The starting design was a nanobody of 124 residues, directed at a Clp1 N-terminal beta-sandwich domain-containing protein from Brachionus. Every structure and outcome I will describe was predicted by computation; none was measured.

The target sequence: MQEFTLEPLTELRIETSVKCTLQLKSGFAEIFGTELSKNKDYTFPNGGKFAAFTWHGCTITISFLKKKII

The starting nanobody: QVKLEESGGGSVQTGGSLRLTCAASGRTFSTIHVGWFRQAPGKEREFVSGIRLSDGRTGYADSVKGRFTISRDNAKNTVDLQMNSLKPEDTAIYYCAATDPGYKGRYGISKKYWGQGTQVTVSS

In silico complex, binder last:
């Protein structure tokens, strides 16, 4: 799990080859124009391209699914 | 990559209006957001207003909602901040900021580029 603190008027852009899960921990953010709820899991499949944008700043956590075997 | 030049700053009385202009030049087609920040003496730089260029949506700090309006002029390649009902608390250096997408492999945080700033002074 990685944590990102975003300044106002910035975005976290993600292009993933593995499944990932995102949560908004504080502040405000949106993905594809939809405002995120705090502490809710947002899951994106492998091959996903998206950005979490913030007007006012936010803290986001991201977990990338890693395969242990096969 | 992008060059930003602010103009329109100056001194006004409480209740007055000013219009700031941010002119962007250089490699502007990679820019995804444009906005205004301000820094008063002894304080940290704070977000004032922004516009997302992909869809034209705007955002405002609570302290300026209803008084300030951000807009863009595609023909002039400018972003303006109309500031009405100005208060002494709005006194600051106002900076234009533009963002490009950040890229570092799997993920990246966008990078902001700053203008030189323009002084706004609101007297009692």
């Amino acid at each position: 799990m990685q944590e990102f603190t975003l300044e106002p008027l910035t975005e976290l852009r993600i292009e993933t080859s593995v499944k990932c899960t995102l949560q908004l921990k504080s502040g405000f953010a949106e993905i594809f124009g939809t405002e995120l709820s705090k502490n809710k899991d947002y899951t994106f499949p492998n091959g996903g391209k998206f950005a979490a944008f913030t007007w006012h700043g936010c803290t986001i956590t991201i977990s990338f699914l890693k395969k242990k075997i096969i | 990559q992008v060059k930003l030049e602010e103009s329109g700053g100056g001194s006004v009385q409480t209740g007055g209006s000013l219009r700031l202009t941010c002119a962007a030049s250089g490699r502007t087609f990679s820019t995804i957001h444009v906005g205004w920040f301000r820094q008063a003496p002894g304080k940290e730089r704070e977000f004032v207003s922004g516009i997302r260029l992909s869809d034209g949506r705007t955002g405002y700090a609570d302290s300026v909602k209803g008084r300030f309006t951000i807009s863009r002029d595609n023909a002039k390649n400018t972003v303006d901040l109309q500031m009405n009902s100005l208060k002494p608390e709005d006194t600051a250096i106002y900076y234009c900021a533009a963002t490009d997408p950040g890229y570092k492999g799997r993920y990246g945080i966008s990078k902001k580029y700053w203008g030189q700033g323009t002084q706004v002074t609101v007297s009692s």

Numbering runs sequentially along each chain, without an antibody scheme, and mutations are always in the binder. Its CDR3 lay along a target strand, with R106, G108 and S110 pairing backbone to backbone with target E15, R13 and E11. Framework residues F37 and F47 covered target P8 and L9, while R52 and R57 of CDR2 formed salt bridges with target E30. This design was our initial baseline.

The first candidate carried R57S and G108S. Besides its salt bridge, R57 had hydrogen-bonded to the backbone of target G33; G108 had paired with target R13. Predicted binding was higher, and this became the baseline. S108 kept the pairing, while S57 gave up both interactions and only grazed target W55. Serine may suit a strand better than flexible glycine does, but neither mutation was tested alone.

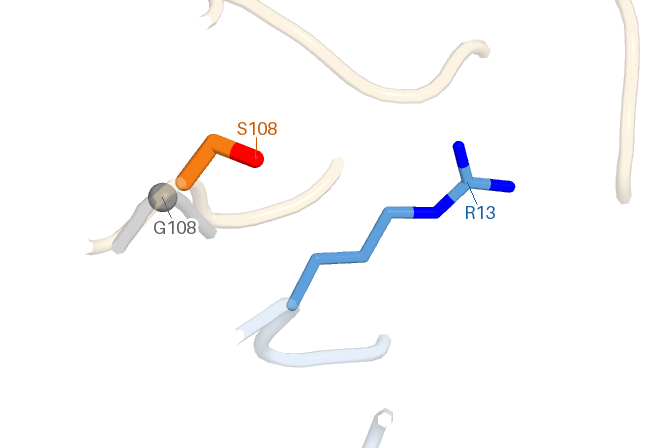
G108S beside target R13, with the old side chain gray, the new one orange and target residues blue, as in all close-ups. Here and below, any dashes link polar atoms that lie close in one sampled model; only those that persist from model to model count as bonds in the text.

Next came H33Y in CDR1 and Y107V in CDR3. H33 had touched target L9, E11 and F53, hydrogen-bonding to E11; Y107 had bonded to target Q2 and rested against F4 and F64. The pair probably left affinity about unchanged, and the baseline stayed. Y33 added target W55, while V107 exchanged Q2 for L12, so gains and losses may have cancelled.

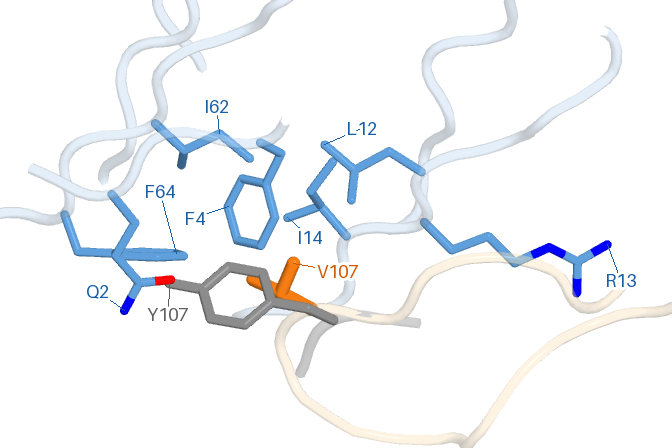
Y107V among target Q2, F4, L12 and F64.

Consider G50S with I109V. G50 had skimmed target L9 and W55, and I109 had leaned on target L6. Predicted affinity fell sharply, and no reliable pose emerged. Serine might have crowded a tight spot, or the shorter valine loosened the packing.

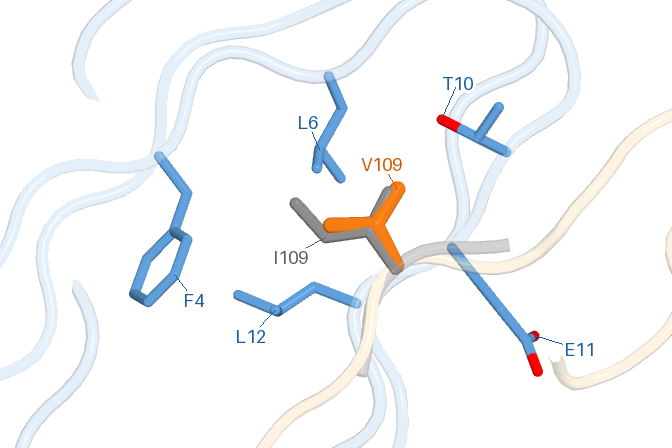
I109V near target F4, L6 and L12.

The following candidate combined H33Y, T99V, R106T and Y107I. H33 and Y107 sat as before, T99 had brushed target L9, and R106 had contacted target E15 and F64. This binder was expected to bind more avidly, and it became the baseline. Y33 and T106 kept their predecessors' contacts, V99 settled against L9, and I107 met target F4, L12 and F64. Neighbouring I109 also gained F4 and L12. Better hydrophobic packing plausibly explains the shared gain.

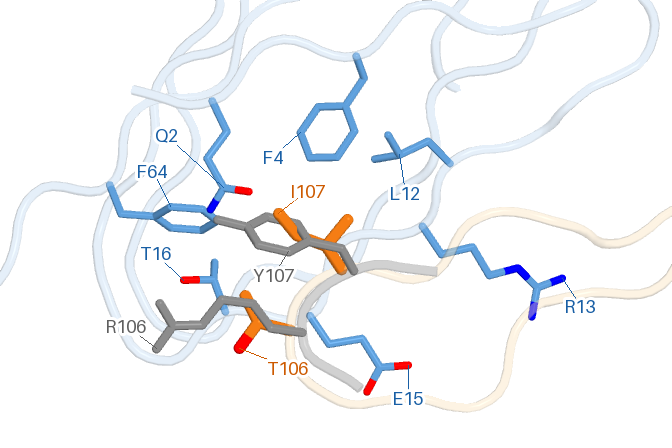
Y107I and R106T with target F4, L12, E15 and F64.

We then had T58M, G105Y, I109H and K112Y. T58 and G105 had lightly touched target W55 and E15, respectively. I109 had packed against target F4 and L12, and K112 had hydrogen-bonded to target T10 and the backbone of P8 and L9. The predicted consequence was a large loss, without a dependable pose. Polar histidine may have suited the greasy patch poorly, and tyrosine could hardly reproduce lysine's bonding.

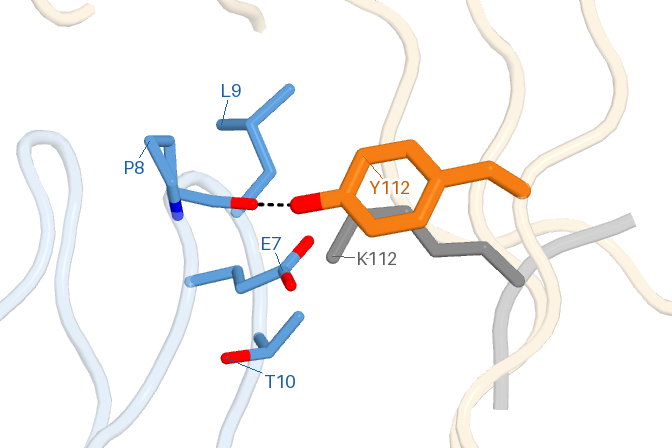
K112Y beside target P8, L9 and T10.

Another candidate took on G35W, S57R and I107V. G35 had just reached target L9, S57 had grazed target W55, and I107 had occupied the target's F4, L12 and F64 patch. Engagement was predicted to be severely impaired, with no convincing placement. R57 and V107 had each appeared in docked designs, so I suspect the bulky tryptophan.

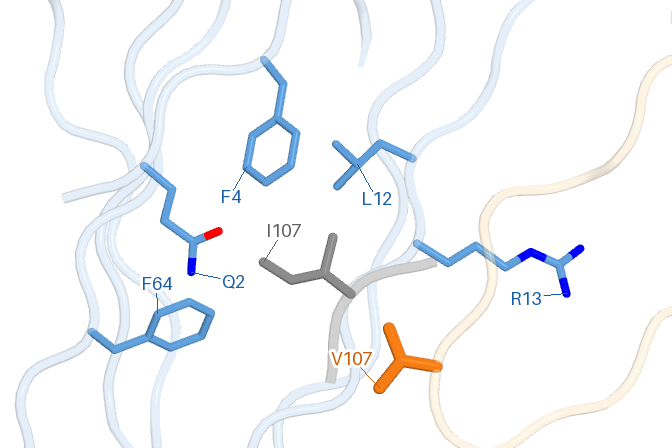
I107V, laid onto the earlier design's pose, near target F4, L12 and F64.

Then came G50A, at the glycine near target L9 and W55, and P101Y, at a CDR3 proline resting on target R13. Computed binding was much lower. Yet A50 packed against L9, and Y101 hydrogen-bonded to target E11, although binder Y33 lost its packing there. Added contacts did not explain this result; crowding at 50 or losing proline's rigidity might.

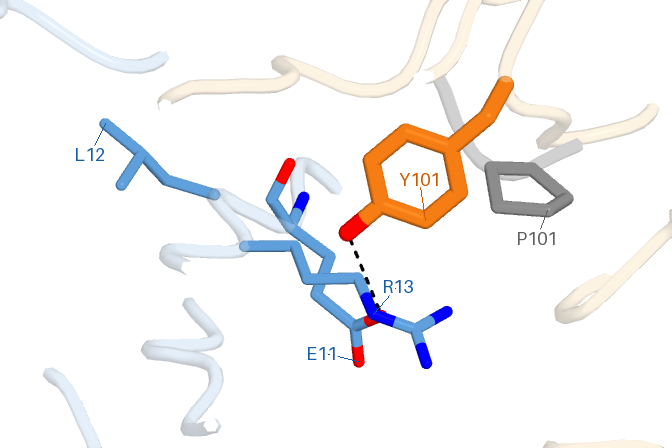
P101Y beside target E11 and R13.

The next pair was Y33R and Y103E. Y33 had covered target L9, E11 and F53, whereas Y103 had no lasting contact. Per the model, affinity probably dropped steeply. R33 formed a salt bridge with E11 and E103 brushed target R13, but binder P101 and S110 lost packing. Complementary charge apparently could not make up for a disturbed fit.

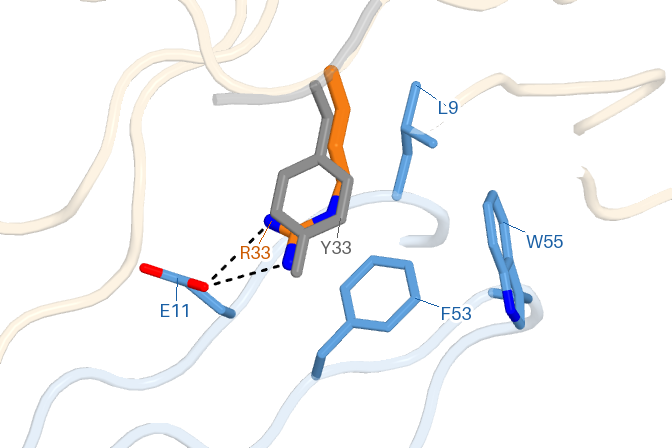
Y33R among target L9, E11, F53 and W55.

Take R52G, G59N, I107L and I109V. R52 had bridged to target E30, G59 had skimmed target W55, and both isoleucines had lain on target F4 and L12. Predicted affinity was lowered. N59 hydrogen-bonded to target H56, L107 reached target I14 and I62, and V109 traded L12 for L6. However, the E30 salt bridge vanished, as did binder Y33's bond to target E11, and those losses may have dominated.

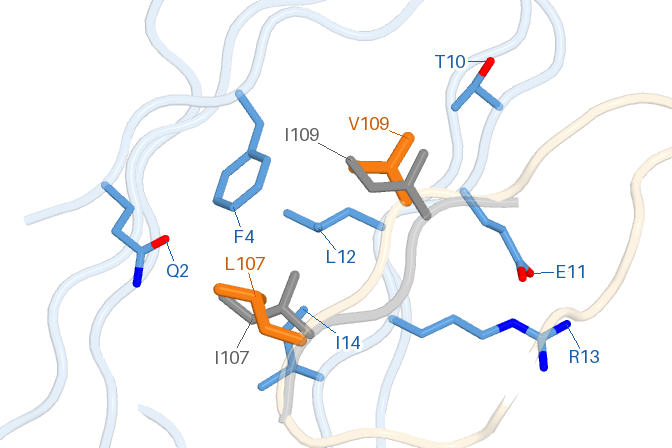
I107L and I109V with target F4, L12 and I14.

S57A, D100T and Y103E followed. S57 had only grazed target W55, and neither D100 nor Y103 had touched the target consistently. The model expected more avid binding, and this became the baseline. The new residues were just as peripheral, so contacts offered no explanation; an effect on loop shape is conceivable. Since E103 was acceptable here, Y33R became the likelier cause of their earlier joint loss.

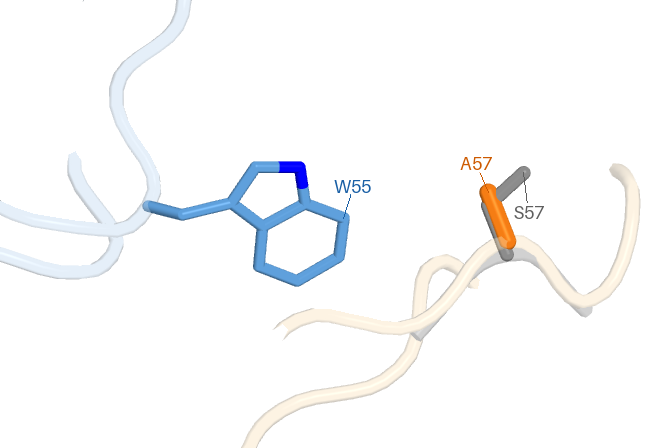
S57A beside target W55.

We turned to T106V, I107F and S110H. T106 had paired with target E15, I107 had sat on the hydrophobic patch, and S110 had made both backbone pairing and an additional hydrogen bond with target E11. The forecast was a large loss. V106 kept its contacts and F107 spread to target Q2, I14 and I62, but H110 lost that additional bond. Larger rings may have strained the fit along the strand.

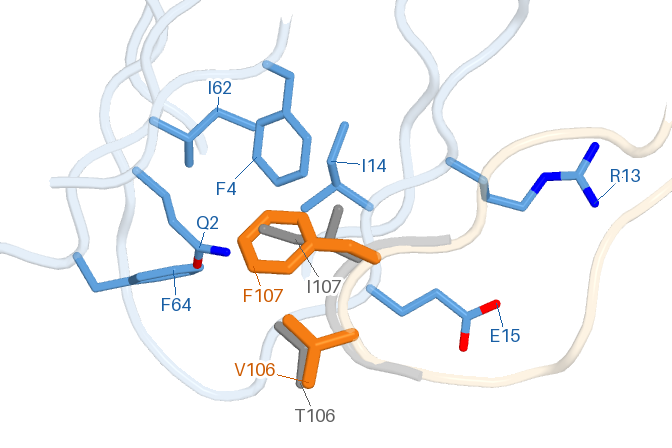
I107F and T106V with target F4, I14, E15 and F64.

The next candidate held Y33E, T58V and G59Y. Y33 had bonded to target E11 amid L9, F53 and W55, while T58 and G59 had scarcely met W55. Engagement would likely be far weaker. V58 had no stable contact, and Y59 gained packing on W55 and a bond to target H56. E33, though, put a negative charge beside E11, making repulsion a reasonable suspect.

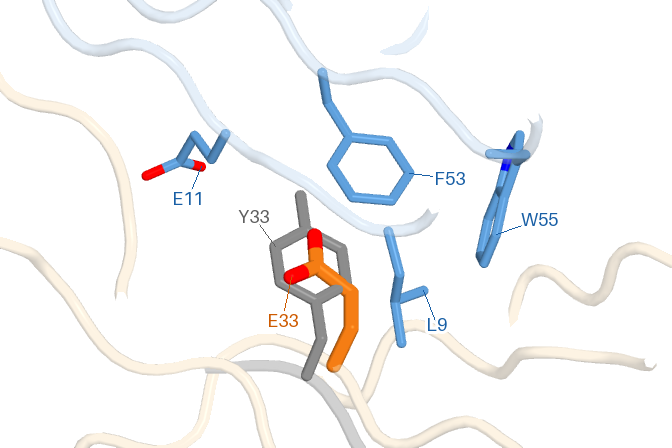
Y33E among target L9, E11, F53 and W55.

Now for I32V, R52H, G105D and K112Y. I32 had brushed target E11 and R13, and G105 target E15; R52 had held target E30, and K112 the target's P8 to T10 stretch. Modelled binding was much lower, with no trustworthy pose. Removing both basic anchors and putting an acid near E15 could each have contributed.

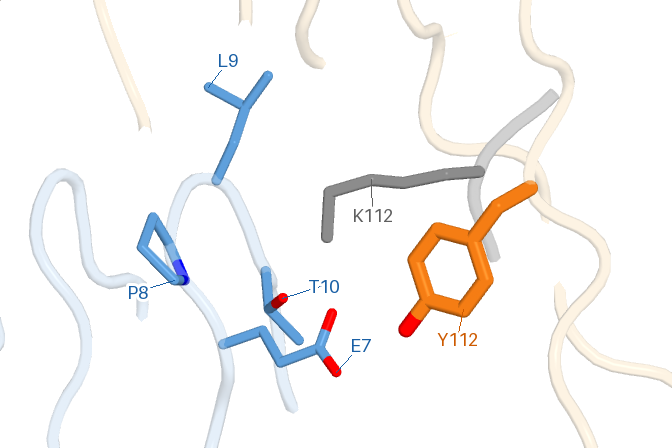
K112Y, laid onto the earlier design's pose, near target P8, L9 and T10.

Y33R then returned with V34I, G59E and K112I. Y33 and K112 had held the contacts just described, while V34 and G59 had lightly met target L9 and W55, respectively. Affinity probably suffered greatly. R33 bridged to target E11, I34 stayed marginal, and E59 bonded to target H56. I112 touched target E7 and T10 without lysine's hydrogen bonds. Losing these, or the ring at 33, may have been costly.

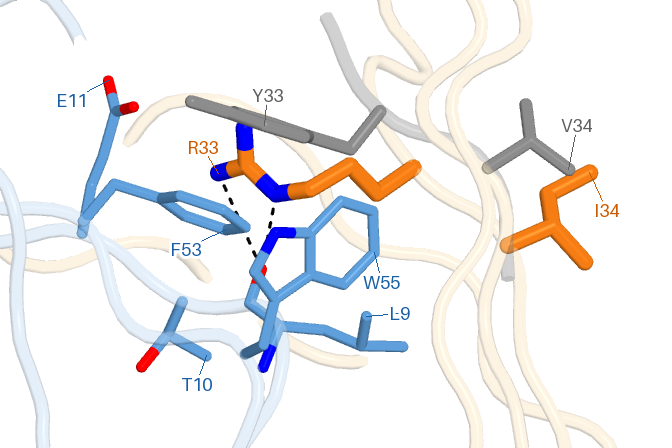
Y33R and V34I with target L9, E11 and F53.

Consider I32L, Y33H and T58Y. I32 and T58 had been on the fringe, by target E11 and W55, and Y33 had touched both. Predicted affinity was lowered considerably. L32 lost contact, Y58 remained marginal, and H33 kept the E11 bond but no longer packed against E11 or W55. Histidine had been tolerated in earlier designs, so its companions may share responsibility.

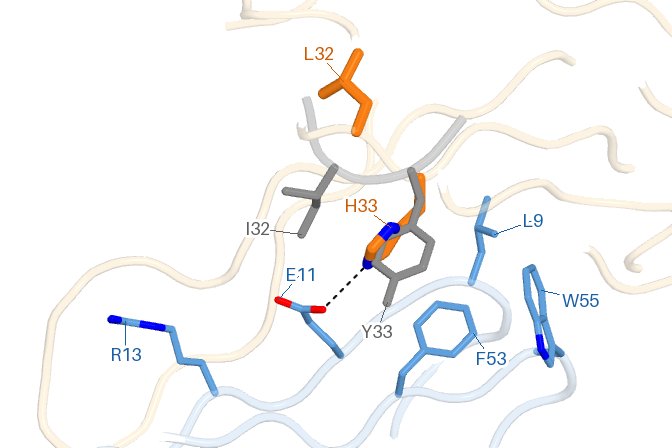
Y33H and I32L with target L9, E11, R13 and W55.

T58P and G59K changed adjacent CDR2 residues that had both skimmed target W55. This binder was expected to bind far less avidly. K59 packed against W55 and P58 had no steady contact, while binder F47 lost target P8 and L9, and Y33 lost its bond to target E11. A distorted CDR2 backbone may have shifted the neighbouring surface.

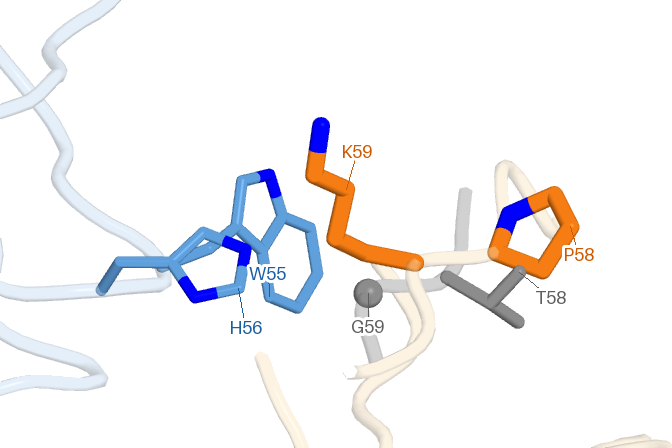
G59K and T58P near target W55 and H56.

Then we had P101E, I107N and K112L, replacing the residues on target R13, the hydrophobic patch and the P8 to T10 stretch, respectively. The prediction was a heavy loss, and no credible pose was found. Asparagine brought polarity to a nonpolar surface, while leucine removed hydrogen-bond donors; either could have mattered.

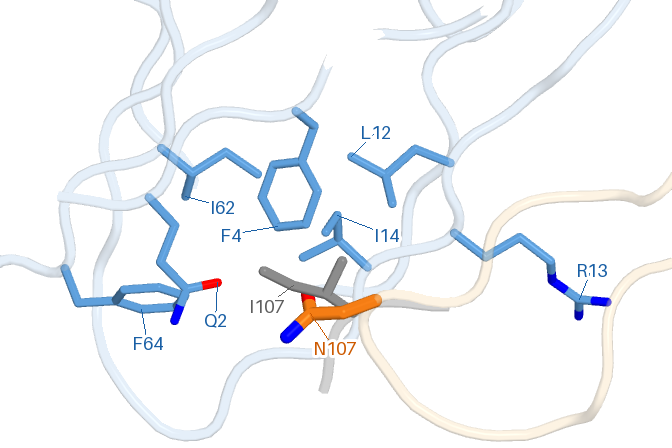
I107N among target F4, L12 and F64.

Y33H, T106R and I107Y restored the starting residues at positions that had contacted target E11, E15 and the hydrophobic patch. Engagement was predicted to be impaired. H33 kept its E11 bond, R106 its backbone pairing, and Y107 regained target Q2. But both Y107 and I109 were now off target L12, which suggests that covering L12 was worth more than reaching Q2.

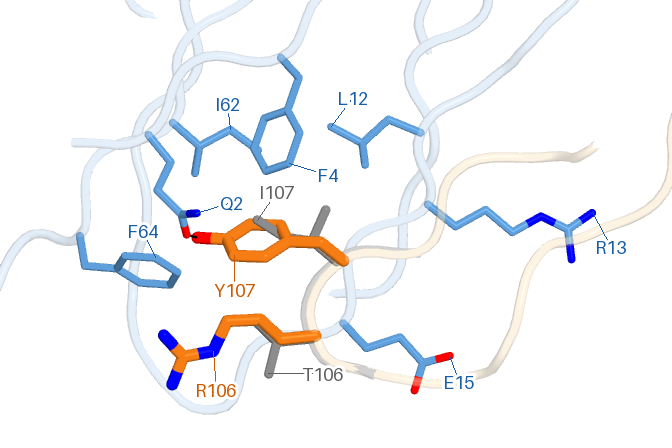
I107Y and T106R with target Q2, F4, L12 and E15.

The best design overall was therefore the baseline carrying H33Y, S57A, T99V, D100T, Y103E, R106T, Y107I and G108S. It was predicted to bind far better than the start, with a confidently modelled interface.

Its sequence: QVKLEESGGGSVQTGGSLRLTCAASGRTFSTIYVGWFRQAPGKEREFVSGIRLSDGATGYADSVKGRFTISRDNAKNTVDLQMNSLKPEDTAIYYCAAVTPGEKGTISISKKYWGQGTQVTVSS

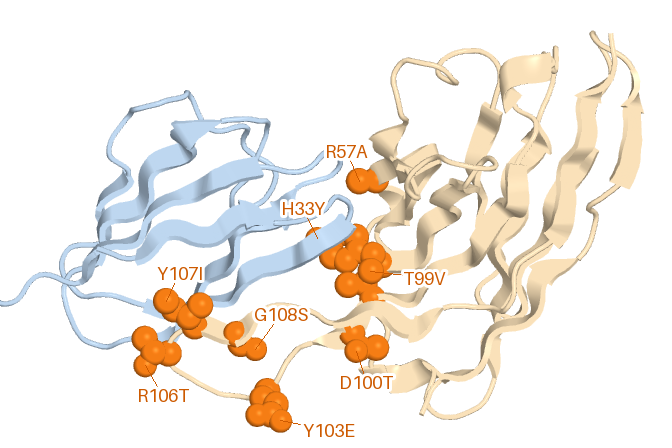
The final complex, with the target pale blue, the binder pale orange and side chains that differ from the start as orange spheres.

So what does this target want? Remembering that mutations always came in groups, the predictions favor a CDR3 that pairs with the backbone of target E11, R13 and E15, through small residues such as binder S110, S108 and T106. They favor isoleucines at 107 and 109 over the target's F4, L6, L12 and F64, and proline at 101 against its R13. Around target L9, they favor hydrophobic cover from binder F37, F47 and V99, with Y33 supplying both a ring and a hydrogen bond to target E11. Binder R52 is best kept for target E30, and K112 for bonding along target P8 to T10.

The predictions discourage charge at 33, polar residues on the hydrophobic patch, and replacing the glycines at 35, 50, 59 and 105. They also give little reason to chase extra contacts, since several candidates gained some and still had weaker predicted binding.